# Redesigning a nanobody against the helical face of RaiA

A tyrosine stands among lysines on the helical face of RaiA, the bacterial ribosome-associated translation inhibitor that is the target here. Arginines extend that basic stretch, while a neighbouring stretch of helix mixes acidic and hydrophobic side chains.

Target sequence: MIEAITITGIKYDLDDTTKKYVTKKIGRLDRYLPKHARKSVTADVRLKEVNKDHGNKYEAEVVLTVPGGVVEASDSTVNMLAAVDIVEMKLMTQLRKYKQATMPHVGSRGVLSRFKRSYARES

Starting nanobody: QVQLVESGGGLVQAGGSLRLSCAASGITDNNWELAWYRQDPGKQRALVARIRYAGLALYDDSVKGRFTISRDNAKNTVHLQMNSLKPEDTAVYYCNADHEYSDDEYWGQGTQVTVSS

Predicted structure:
């Protein structure tokens, strides 16, 4: 379980039920990391209600800080817990790639540098 | 307390179909997410598809358009319809039940899916 999790509601009332859900879903993501990264990973979770013409949307943004980089995903939909589900799935996929890229026989340095640089350009 | 029993695995030709089924007993409320995971030799389990009580389904990109997850809330069963199967779909598939608001998570024993070319 990721111990260092920060959950922030931005124009969104963060209740205990949502906090438990997010803590569990995001906190279990360390199981997709190599063992040496599990103790240092941190998570910053931002949950927003975003008003759109003709309807409200709920946005979840999660930033994981891992050895050698940052893994981030965001999404929005009409339901906050569904947005969290989508973001968690995106992060699982990225963490599998991160773990594969850091395996000894894969040349992890070059792959990891490209992954981190590509992500930083989009922010 | 929750027990999961998978069925429907087997050997199938590429391009064929299989339907996996999972019976979940001991489900206590409507806050259980049901899912199918796969495991390749030497790798950790990877999510294939998952579905909430209300029917919101999510899929890994590699199976979108080919696989469909569904659940029967009255029987507490979850199904994975696997169409247009490819040899790379060969894996052990596990049923998973995960409580949305607690640490309760349960796994089935797995069912082998083998897709021959």
């Amino acid at each position: 379980m990721i111990e260092a999790i920060t959950i922030t509601g931005i124009k969104y009332d963060l209740d205990d039920t949502t906090k438990k859900y997010v803590t569990k879903k995001i906190g279990r993501l360390d199981r997709y990391l190599p063992k040496h990264a599990r103790k240092s990973v941190t998570a910053d979770v931002r949950l927003k209600e975003v008003n759109k013409d003709h309807g409200n949307k709920y946005e979840a943004e999660v930033v994981l800080t891992v050895p050698g980089g940052v893994v981030e995903a965001s999404d929005s939909t009409v339901n906050m817990l569904a947005a969290v589900d989508i973001v968690e799935m995106k992060l699982m996929t990225q963490l599998r790639k991160y773990k594969q890229a850091t395996m000894p026989h894969v040349g992890s340095r070059g792959v990891l540098s490209r992954f981190k640089r590509s992500y930083a350009r989009e922010s | 307390q929750v027990q999961l029993v998978e069925s429907g695995g087997g050997l199938v030709q590429a391009g064929g179909s299989l339907r996996l089924s999972c019976a979940a007993s001991g489900i206590t409320d409507n806050n259980w997410e049901l899912a199918w995971y796969r495991q390749d030799p030497g790798k950790q389990r990877a999510l294939v598809a998952r579905i909430r009580y209300a029917g919101l389904a999510l899929y890994d990109d590699s199976v979108k358009g080919r696989f469909t997850i569904s659940r029967d809330n009255a029987k507490n069963t979850v199904h994975l319809q696997m169409n247009s199967l490819k040899p790379e779909d060969t894996a052990v598939y596990y049923c998973n039940a995960d409580h949305e608001y607690s640490d309760d998570e349960y796994w089935g024993q797995g069912t082998q899916v083998t897709v021959s070319s």

All structures and binding effects below come from computation, and none is a laboratory measurement. Numbering runs sequentially along each chain, without an antibody scheme.

In the starting model, the binder's CDR3 loop lies along RaiA's Tyr21, Lys24, Arg28 and Arg31, while CDR2 covers the target from Leu81 to Met89. Every replacement is in the binder, and each variant is built on the running best, initially the starting nanobody.

## Asp104→Tyr

Asp104→Tyr likely makes the binder neither tighter nor looser, so the starting design stays. This CDR3 aspartate only grazes target Lys24 and Arg28, and tyrosine grazes just Lys24. There seems to be little interaction here to gain or lose.

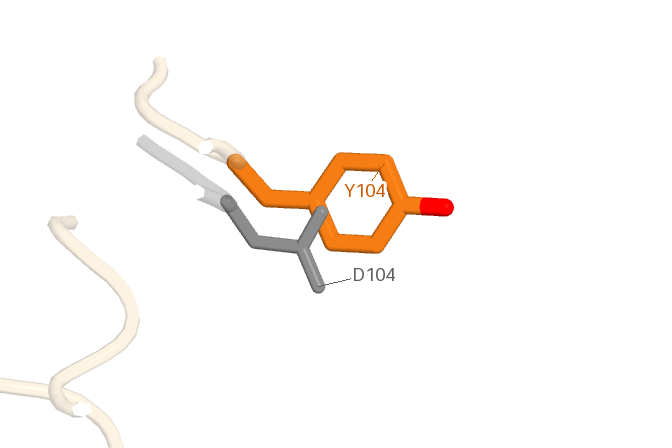
Asp104→Tyr, with the old side chain gray and the new one orange; target residues, blue in close-ups, are too distant to appear. Throughout, dashed lines are the polar contacts of just the one model drawn; a bond that most other predictions lack is treated as absent in the text.

## Leu56→Phe

The Leu56→Phe variant is predicted to gain binding strength, and it becomes the running best. Leucine at this CDR2 position rests on target Ala82, whereas phenylalanine also reaches Ile86. The larger ring probably buries more of this hydrophobic patch.

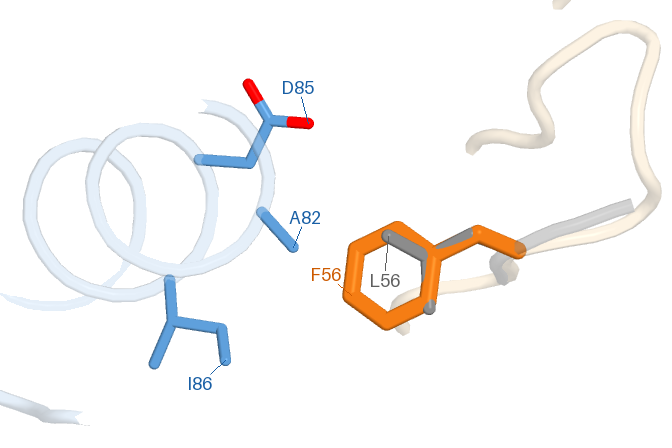
Leu56→Phe beside target Ala82, Asp85 and Ile86.

## Arg52→Ile and Tyr59→Arg

With Arg52→Ile and Tyr59→Arg, both in CDR2, predicted engagement wanes sharply, and the pair is dropped. Arg52 hydrogen-bonds to target Tyr21 and the Leu81 backbone and forms a salt bridge with Asp85, while Tyr59 only brushes target Met89. The variant cannot be placed reliably on RaiA, and neither replacement can be blamed alone.

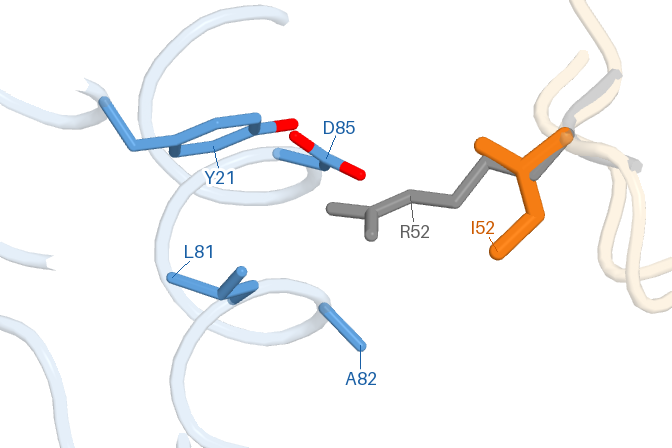
Arg52→Ile overlaid on the earlier pose, near target Tyr21, Leu81 and Asp85.

## Arg50→Val and Leu58→His

Arg50→Val with Leu58→His likely makes a far looser binder, and neither is kept. In CDR2, Arg50 pairs with target Glu88 and hydrogen-bonds to the Asp85 backbone, while Leu58 lies against target Asp85, Ile86 and Met89. No dependable complex emerges. Removing the charge and putting a polar ring on a partly greasy surface could both contribute.

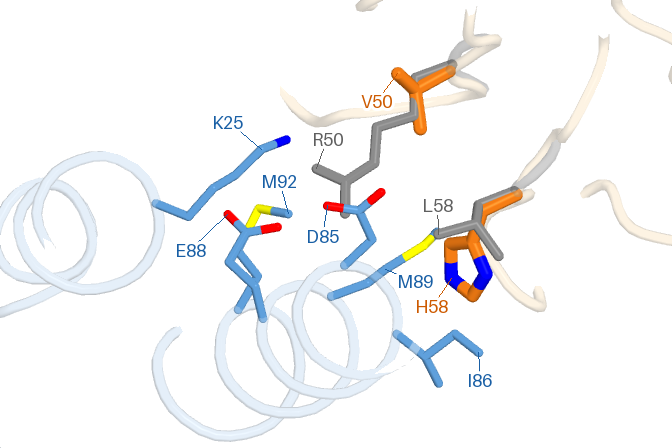
Arg50→Val and Leu58→His overlaid on the earlier pose, with target Asp85, Ile86, Glu88 and Met89.

## Phe56→Val

The modelled interaction of the Phe56→Val variant loses strength against the running best, so phenylalanine stays. The ring spans target Ala82 and Ile86, but valine holds no lasting contact. It is hydrophobic too, yet apparently too short to reach.

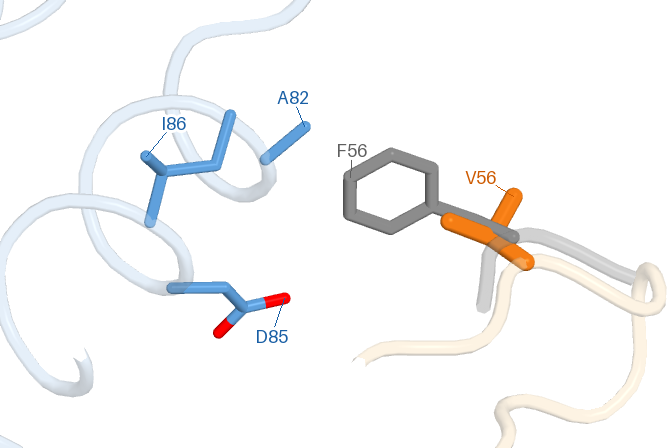
Phe56→Val opposite target Ala82, Asp85 and Ile86.

## Glu105→Leu

Computed engagement falls steeply with Glu105→Leu, which is discarded. The CDR3 glutamate forms salt bridges with target Arg28 and Arg31, and with leucine the binder's placement becomes uncertain. The likely cause is the loss of a negative partner for this basic edge.

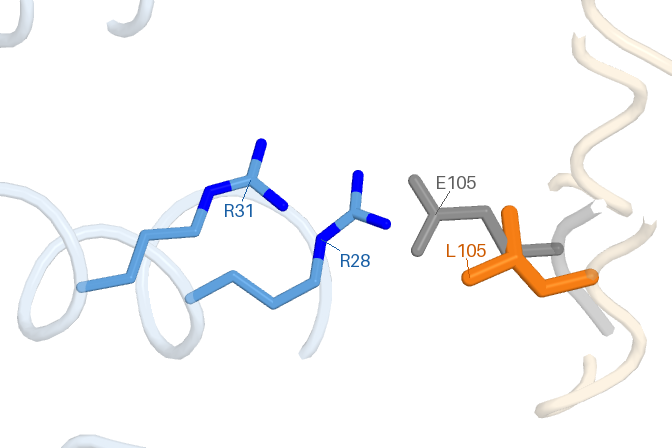
Glu105→Leu beside target Arg28 and Arg31.

## Phe56→Tyr

Phe56→Tyr likely gives a looser binder than the running best and is not kept. Tyrosine still meets target Ala82 but gives up Ile86. Its added hydroxyl, which is costly to bury without a partner, may shift the ring off part of the patch.

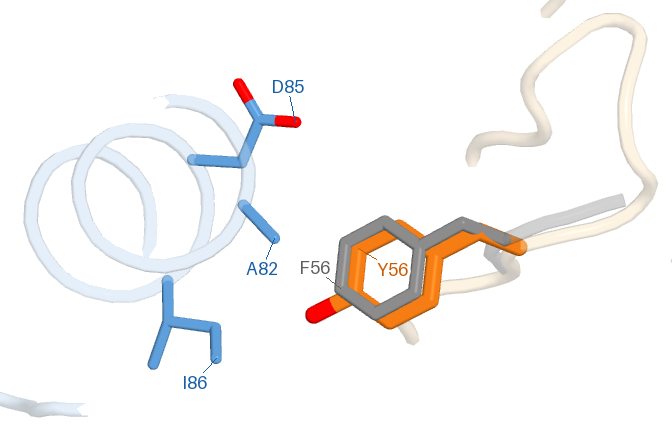
Phe56→Tyr with target Ala82, Asp85 and Ile86.

## Tyr59→Phe

The Tyr59→Phe variant keeps roughly the predicted strength of the running best, which stays as it is. Either ring merely skims target Met89, so the hydroxyl appears to contribute little.

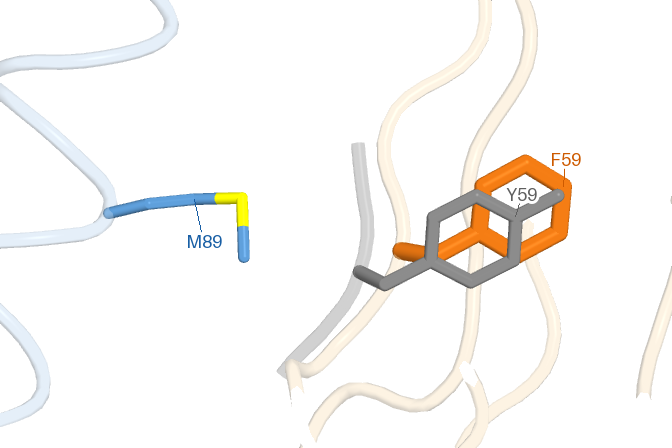
Tyr59→Phe near target Met89.

## Arg50→Ser

Predicted engagement drops heavily with Arg50→Ser, so arginine stays. The variant has no trustworthy binding geometry, and serine is presumably too short to replace the links to target Glu88 and the Asp85 backbone. This single replacement suggests that Arg50 is worth having even with the like charge of target Lys25 nearby.

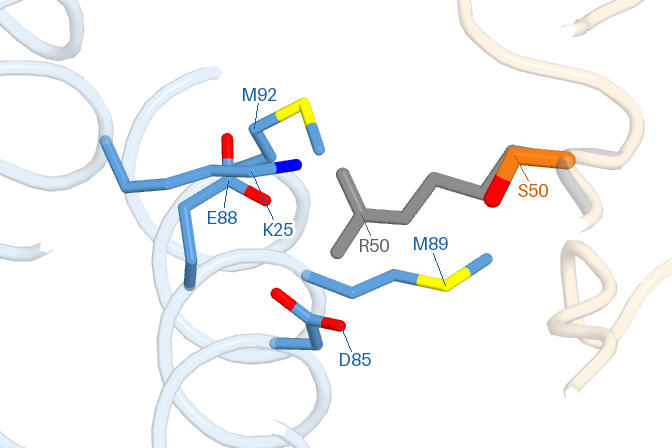
Arg50→Ser overlaid on the earlier pose, among target Lys25, Asp85 and Glu88.

## Leu58→Asn and Glu105→Lys

Leu58→Asn with Glu105→Lys likely loosens binding greatly, and both are dropped. The model settles on no convincing arrangement. Lysine would put a positive charge where glutamate pairs with target Arg28 and Arg31, and asparagine could weaken the packing on Asp85, Ile86 and Met89. Their shares of the loss cannot be separated.

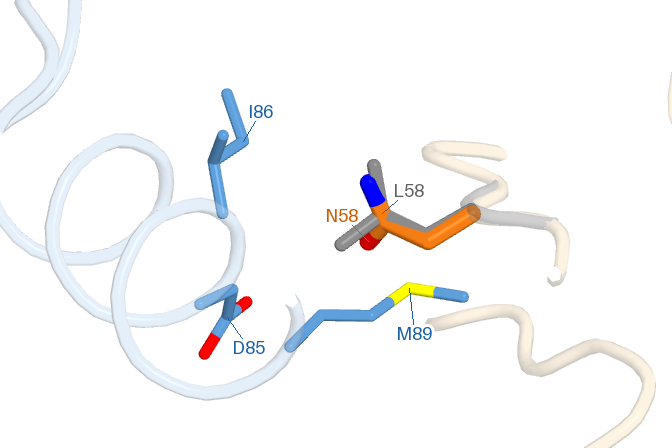
Leu58→Asn overlaid on the earlier pose, against target Asp85, Ile86 and Met89.

## Arg52→Asn

The computed interaction gains strength with Arg52→Asn, which joins Phe56 in the running best. Arginine touches target Tyr21, Leu81 and Asp85, while asparagine makes no persistent contact, so the contacts do not explain the gain. Evidently a side chain can look busy in a model and still be replaceable.

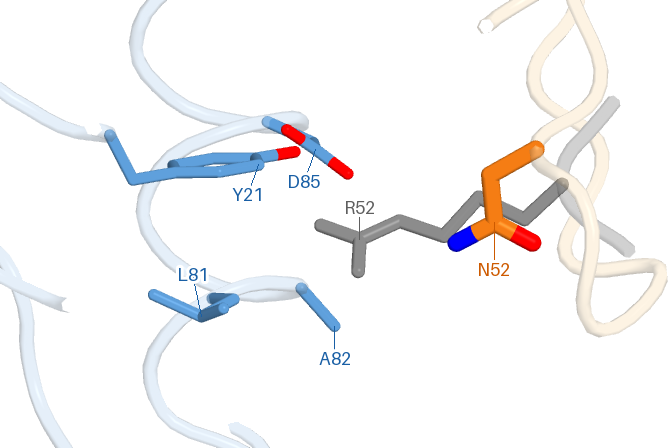
Arg52→Asn near target Tyr21, Leu81, Ala82 and Asp85.

## Phe56→His and Asp98→Ser

With Phe56→His and Asp98→Ser, modelled engagement wanes greatly, and the pair is rejected. Histidine lets go of target Ala82 and Ile86. In CDR3, serine turns the salt bridges with target Lys24 and Arg28 into hydrogen bonds.

Target Arg28 also leaves binder Asp103 and Glu105 for Glu33, nearing the positive Arg50, and binder Asp60 gains a bridge to target Arg96. The new pairings apparently cannot offset the combined losses.

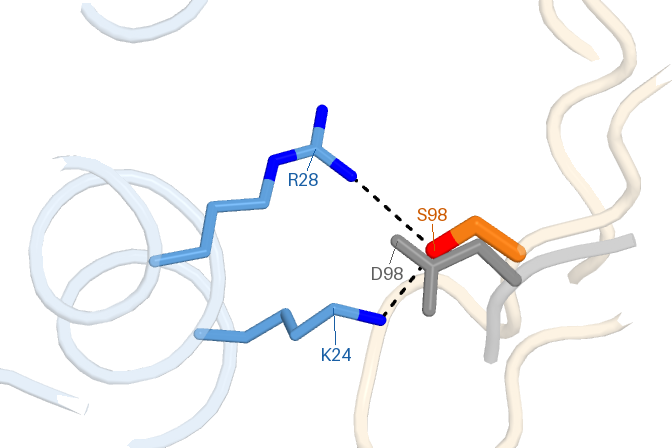
Asp98→Ser beside target Lys24 and Arg28.

## Tyr59→Arg and Asp103→Gly

Tyr59→Arg with Asp103→Gly likely makes a much looser binder, and neither carries forward. The backbone of Asp103 in CDR3 hydrogen-bonds to target Arg28, and Tyr59 hardly meets target Met89. With no reliable complex, the cause stays open: glycine may make the loop too flexible, or arginine may be poorly tolerated at position 59.

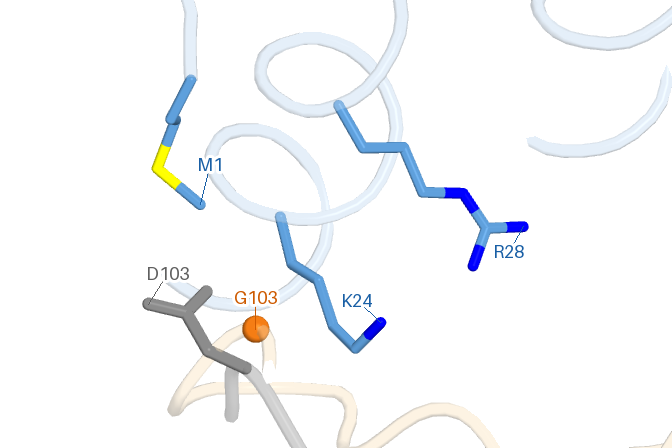
Asp103→Gly with target Met1, Lys24 and Arg28.

## Glu100→Asp and Asp103→Leu

The variant with Glu100→Asp and Asp103→Leu gains a great deal of predicted strength and becomes the running best. Asp100 keeps the CDR3 contact with target Tyr21 and adds a salt bridge to Lys25. Leu103 trades the backbone bond to target Arg28 for packing against Met1. Arg28 itself switches from binder Glu105 to Glu33, coming closer to Arg50.

A better-placed carboxylate and a new hydrophobic contact may both help, but neither replacement is tested alone.

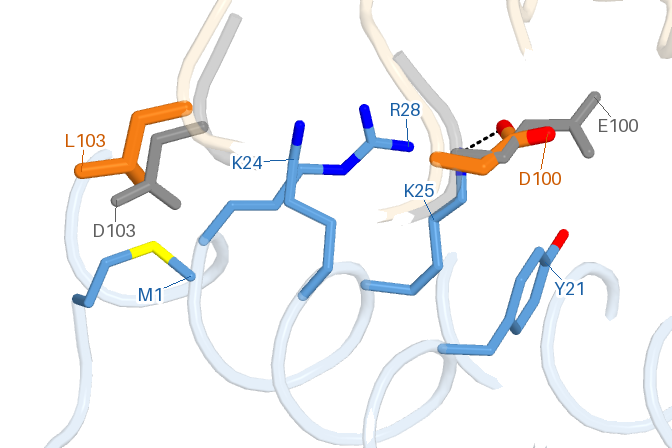
Glu100→Asp and Asp103→Leu with target Met1, Tyr21, Lys25 and Arg28.

## Tyr59→Val

Expected engagement weakens with Tyr59→Val, so tyrosine stays. Both side chains only brush target Met89, which leaves the loss unexplained by contacts. Since phenylalanine is tolerated, an aromatic ring here may support the binder's own structure.

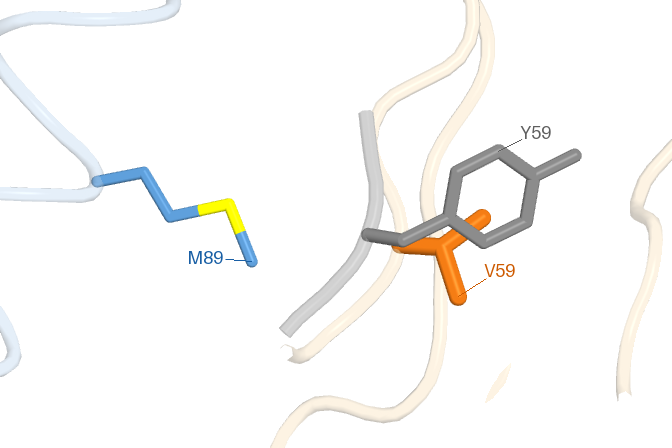
Tyr59→Val near target Met89.

## Asp98→Tyr

Asp98→Tyr likely leaves the binder far looser and is discarded. Aspartate bridges target Lys24 and Arg28, whereas the tyrosine variant finds no well-defined fit. A bulky neutral ring probably suits this spot much less than a compact acid does.

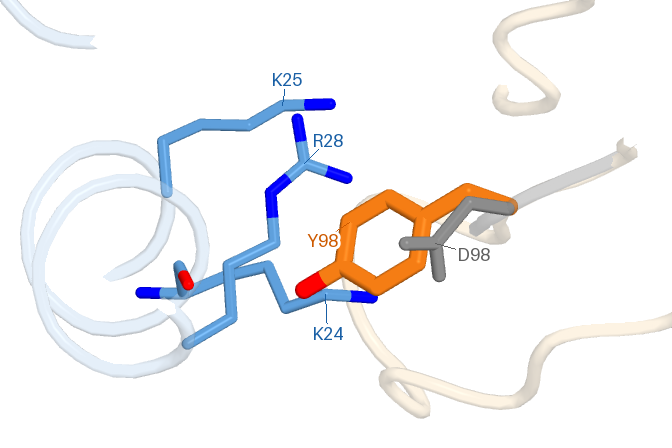
Asp98→Tyr overlaid on the earlier pose, by target Lys24, Lys25 and Arg28.

## Leu58→Asn and His99→Glu

The variant with Leu58→Asn and His99→Glu loses much of its predicted strength and is set aside. Asn58 keeps target Asp85 and Met89 but loses Ile86, while Glu99 in CDR3 preserves the backbone hydrogen bond to target Lys24.

Binder Asp100 also loses its bridge to target Lys25, and target Arg28 returns to binder Glu105, away from Glu33 and Arg50. Either poorer packing or the rearranged charges could account for the drop.

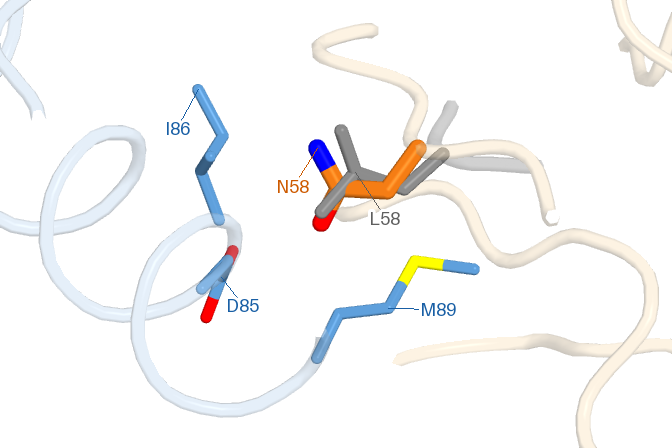
Leu58→Asn against target Asp85, Ile86 and Met89.

## Tyr101→Arg and Leu103→Lys

Computed engagement fades sharply with Tyr101→Arg and Leu103→Lys, and neither is adopted. Tyr101 in CDR3 lies against target Thr17, Lys20 and Tyr21, whereas arginine only skims the first two. Lys103 still reaches target Met1. Lost aromatic packing and added positive charge beside a basic helix are both plausible costs.

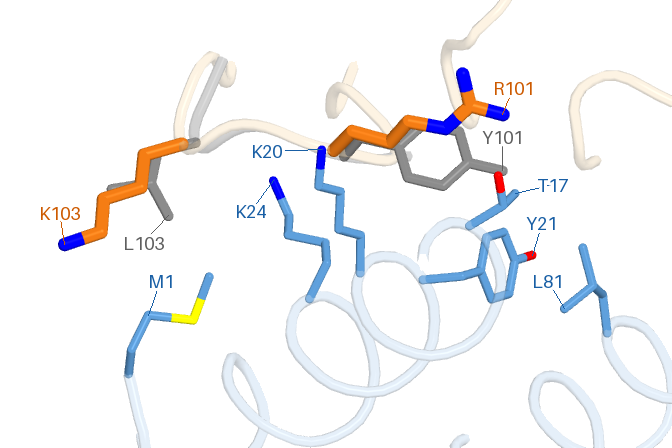
Tyr101→Arg and Leu103→Lys with target Met1, Thr17, Lys20 and Tyr21.

## Leu58→Ala and Glu105→Gln

Leu58→Ala with Glu105→Gln likely makes a far looser binder, so the running best stands. Alanine retains target Met89 but not Asp85 or Ile86, and neutral glutamine gives up the bridge to target Arg31 with no stable contact in return. Binder Leu47 and Leu103 also come away from target Met92 and Met1, respectively, suggesting that the pair disturbs the wider interface.

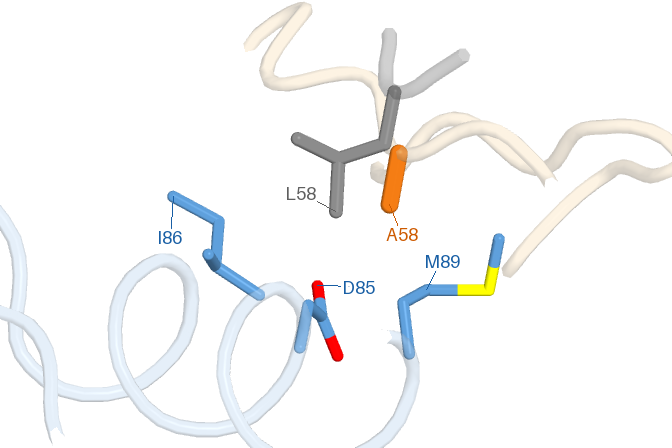
Leu58→Ala opposite target Asp85, Ile86 and Met89.

## The resulting design

The overall best carries Arg52→Asn, Leu56→Phe, Glu100→Asp and Asp103→Leu. It is predicted to bind far better than the starting nanobody, and its interface is modelled with confidence.

Final sequence: QVQLVESGGGLVQAGGSLRLSCAASGITDNNWELAWYRQDPGKQRALVARINYAGFALYDDSVKGRFTISRDNAKNTVHLQMNSLKPEDTAVYYCNADHDYSLDEYWGQGTQVTVSS

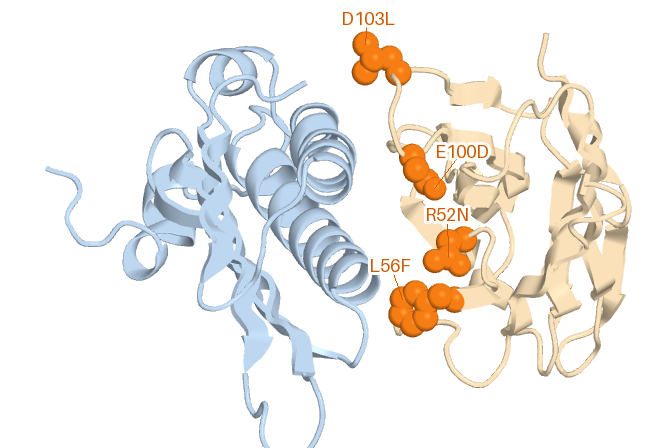
The whole final complex, with RaiA pale blue, the binder pale orange and side chains that differ from the start as orange spheres.

## What RaiA wants from a binder

Along the basic helix, the predictions favor acidic partners. Binder Asp98 pairs with target Lys24 and Arg28, Asp100 with Lys25, Glu105 with Arg31, and the untested Glu33 with Lys25 and Arg28. Single replacements support Asp98 and Glu105 most directly. Opposite target Asp85 and Glu88, the preference reverses to the long, positive Arg50.

On the hydrophobic patch, the predictions favor binder Phe56 across target Ala82 and Ile86, ahead of leucine, valine or tyrosine. They also lean toward binder Leu58 on target Ile86 and Met89, Tyr101 against Tyr21, and Leu103 on Met1, though that evidence comes only from paired replacements. At the margins, asparagine is preferred to arginine at binder position 52, position 59 does best with an aromatic ring, and position 104 accepts aspartate or tyrosine.

The models argue against removing the charges at binder positions 50, 98 and 105, or making position 56 smaller or more polar. Less directly, they also discourage shrinking Leu58, making it polar, or adding positive charge to CDR3 where it faces RaiA's lysines and arginines.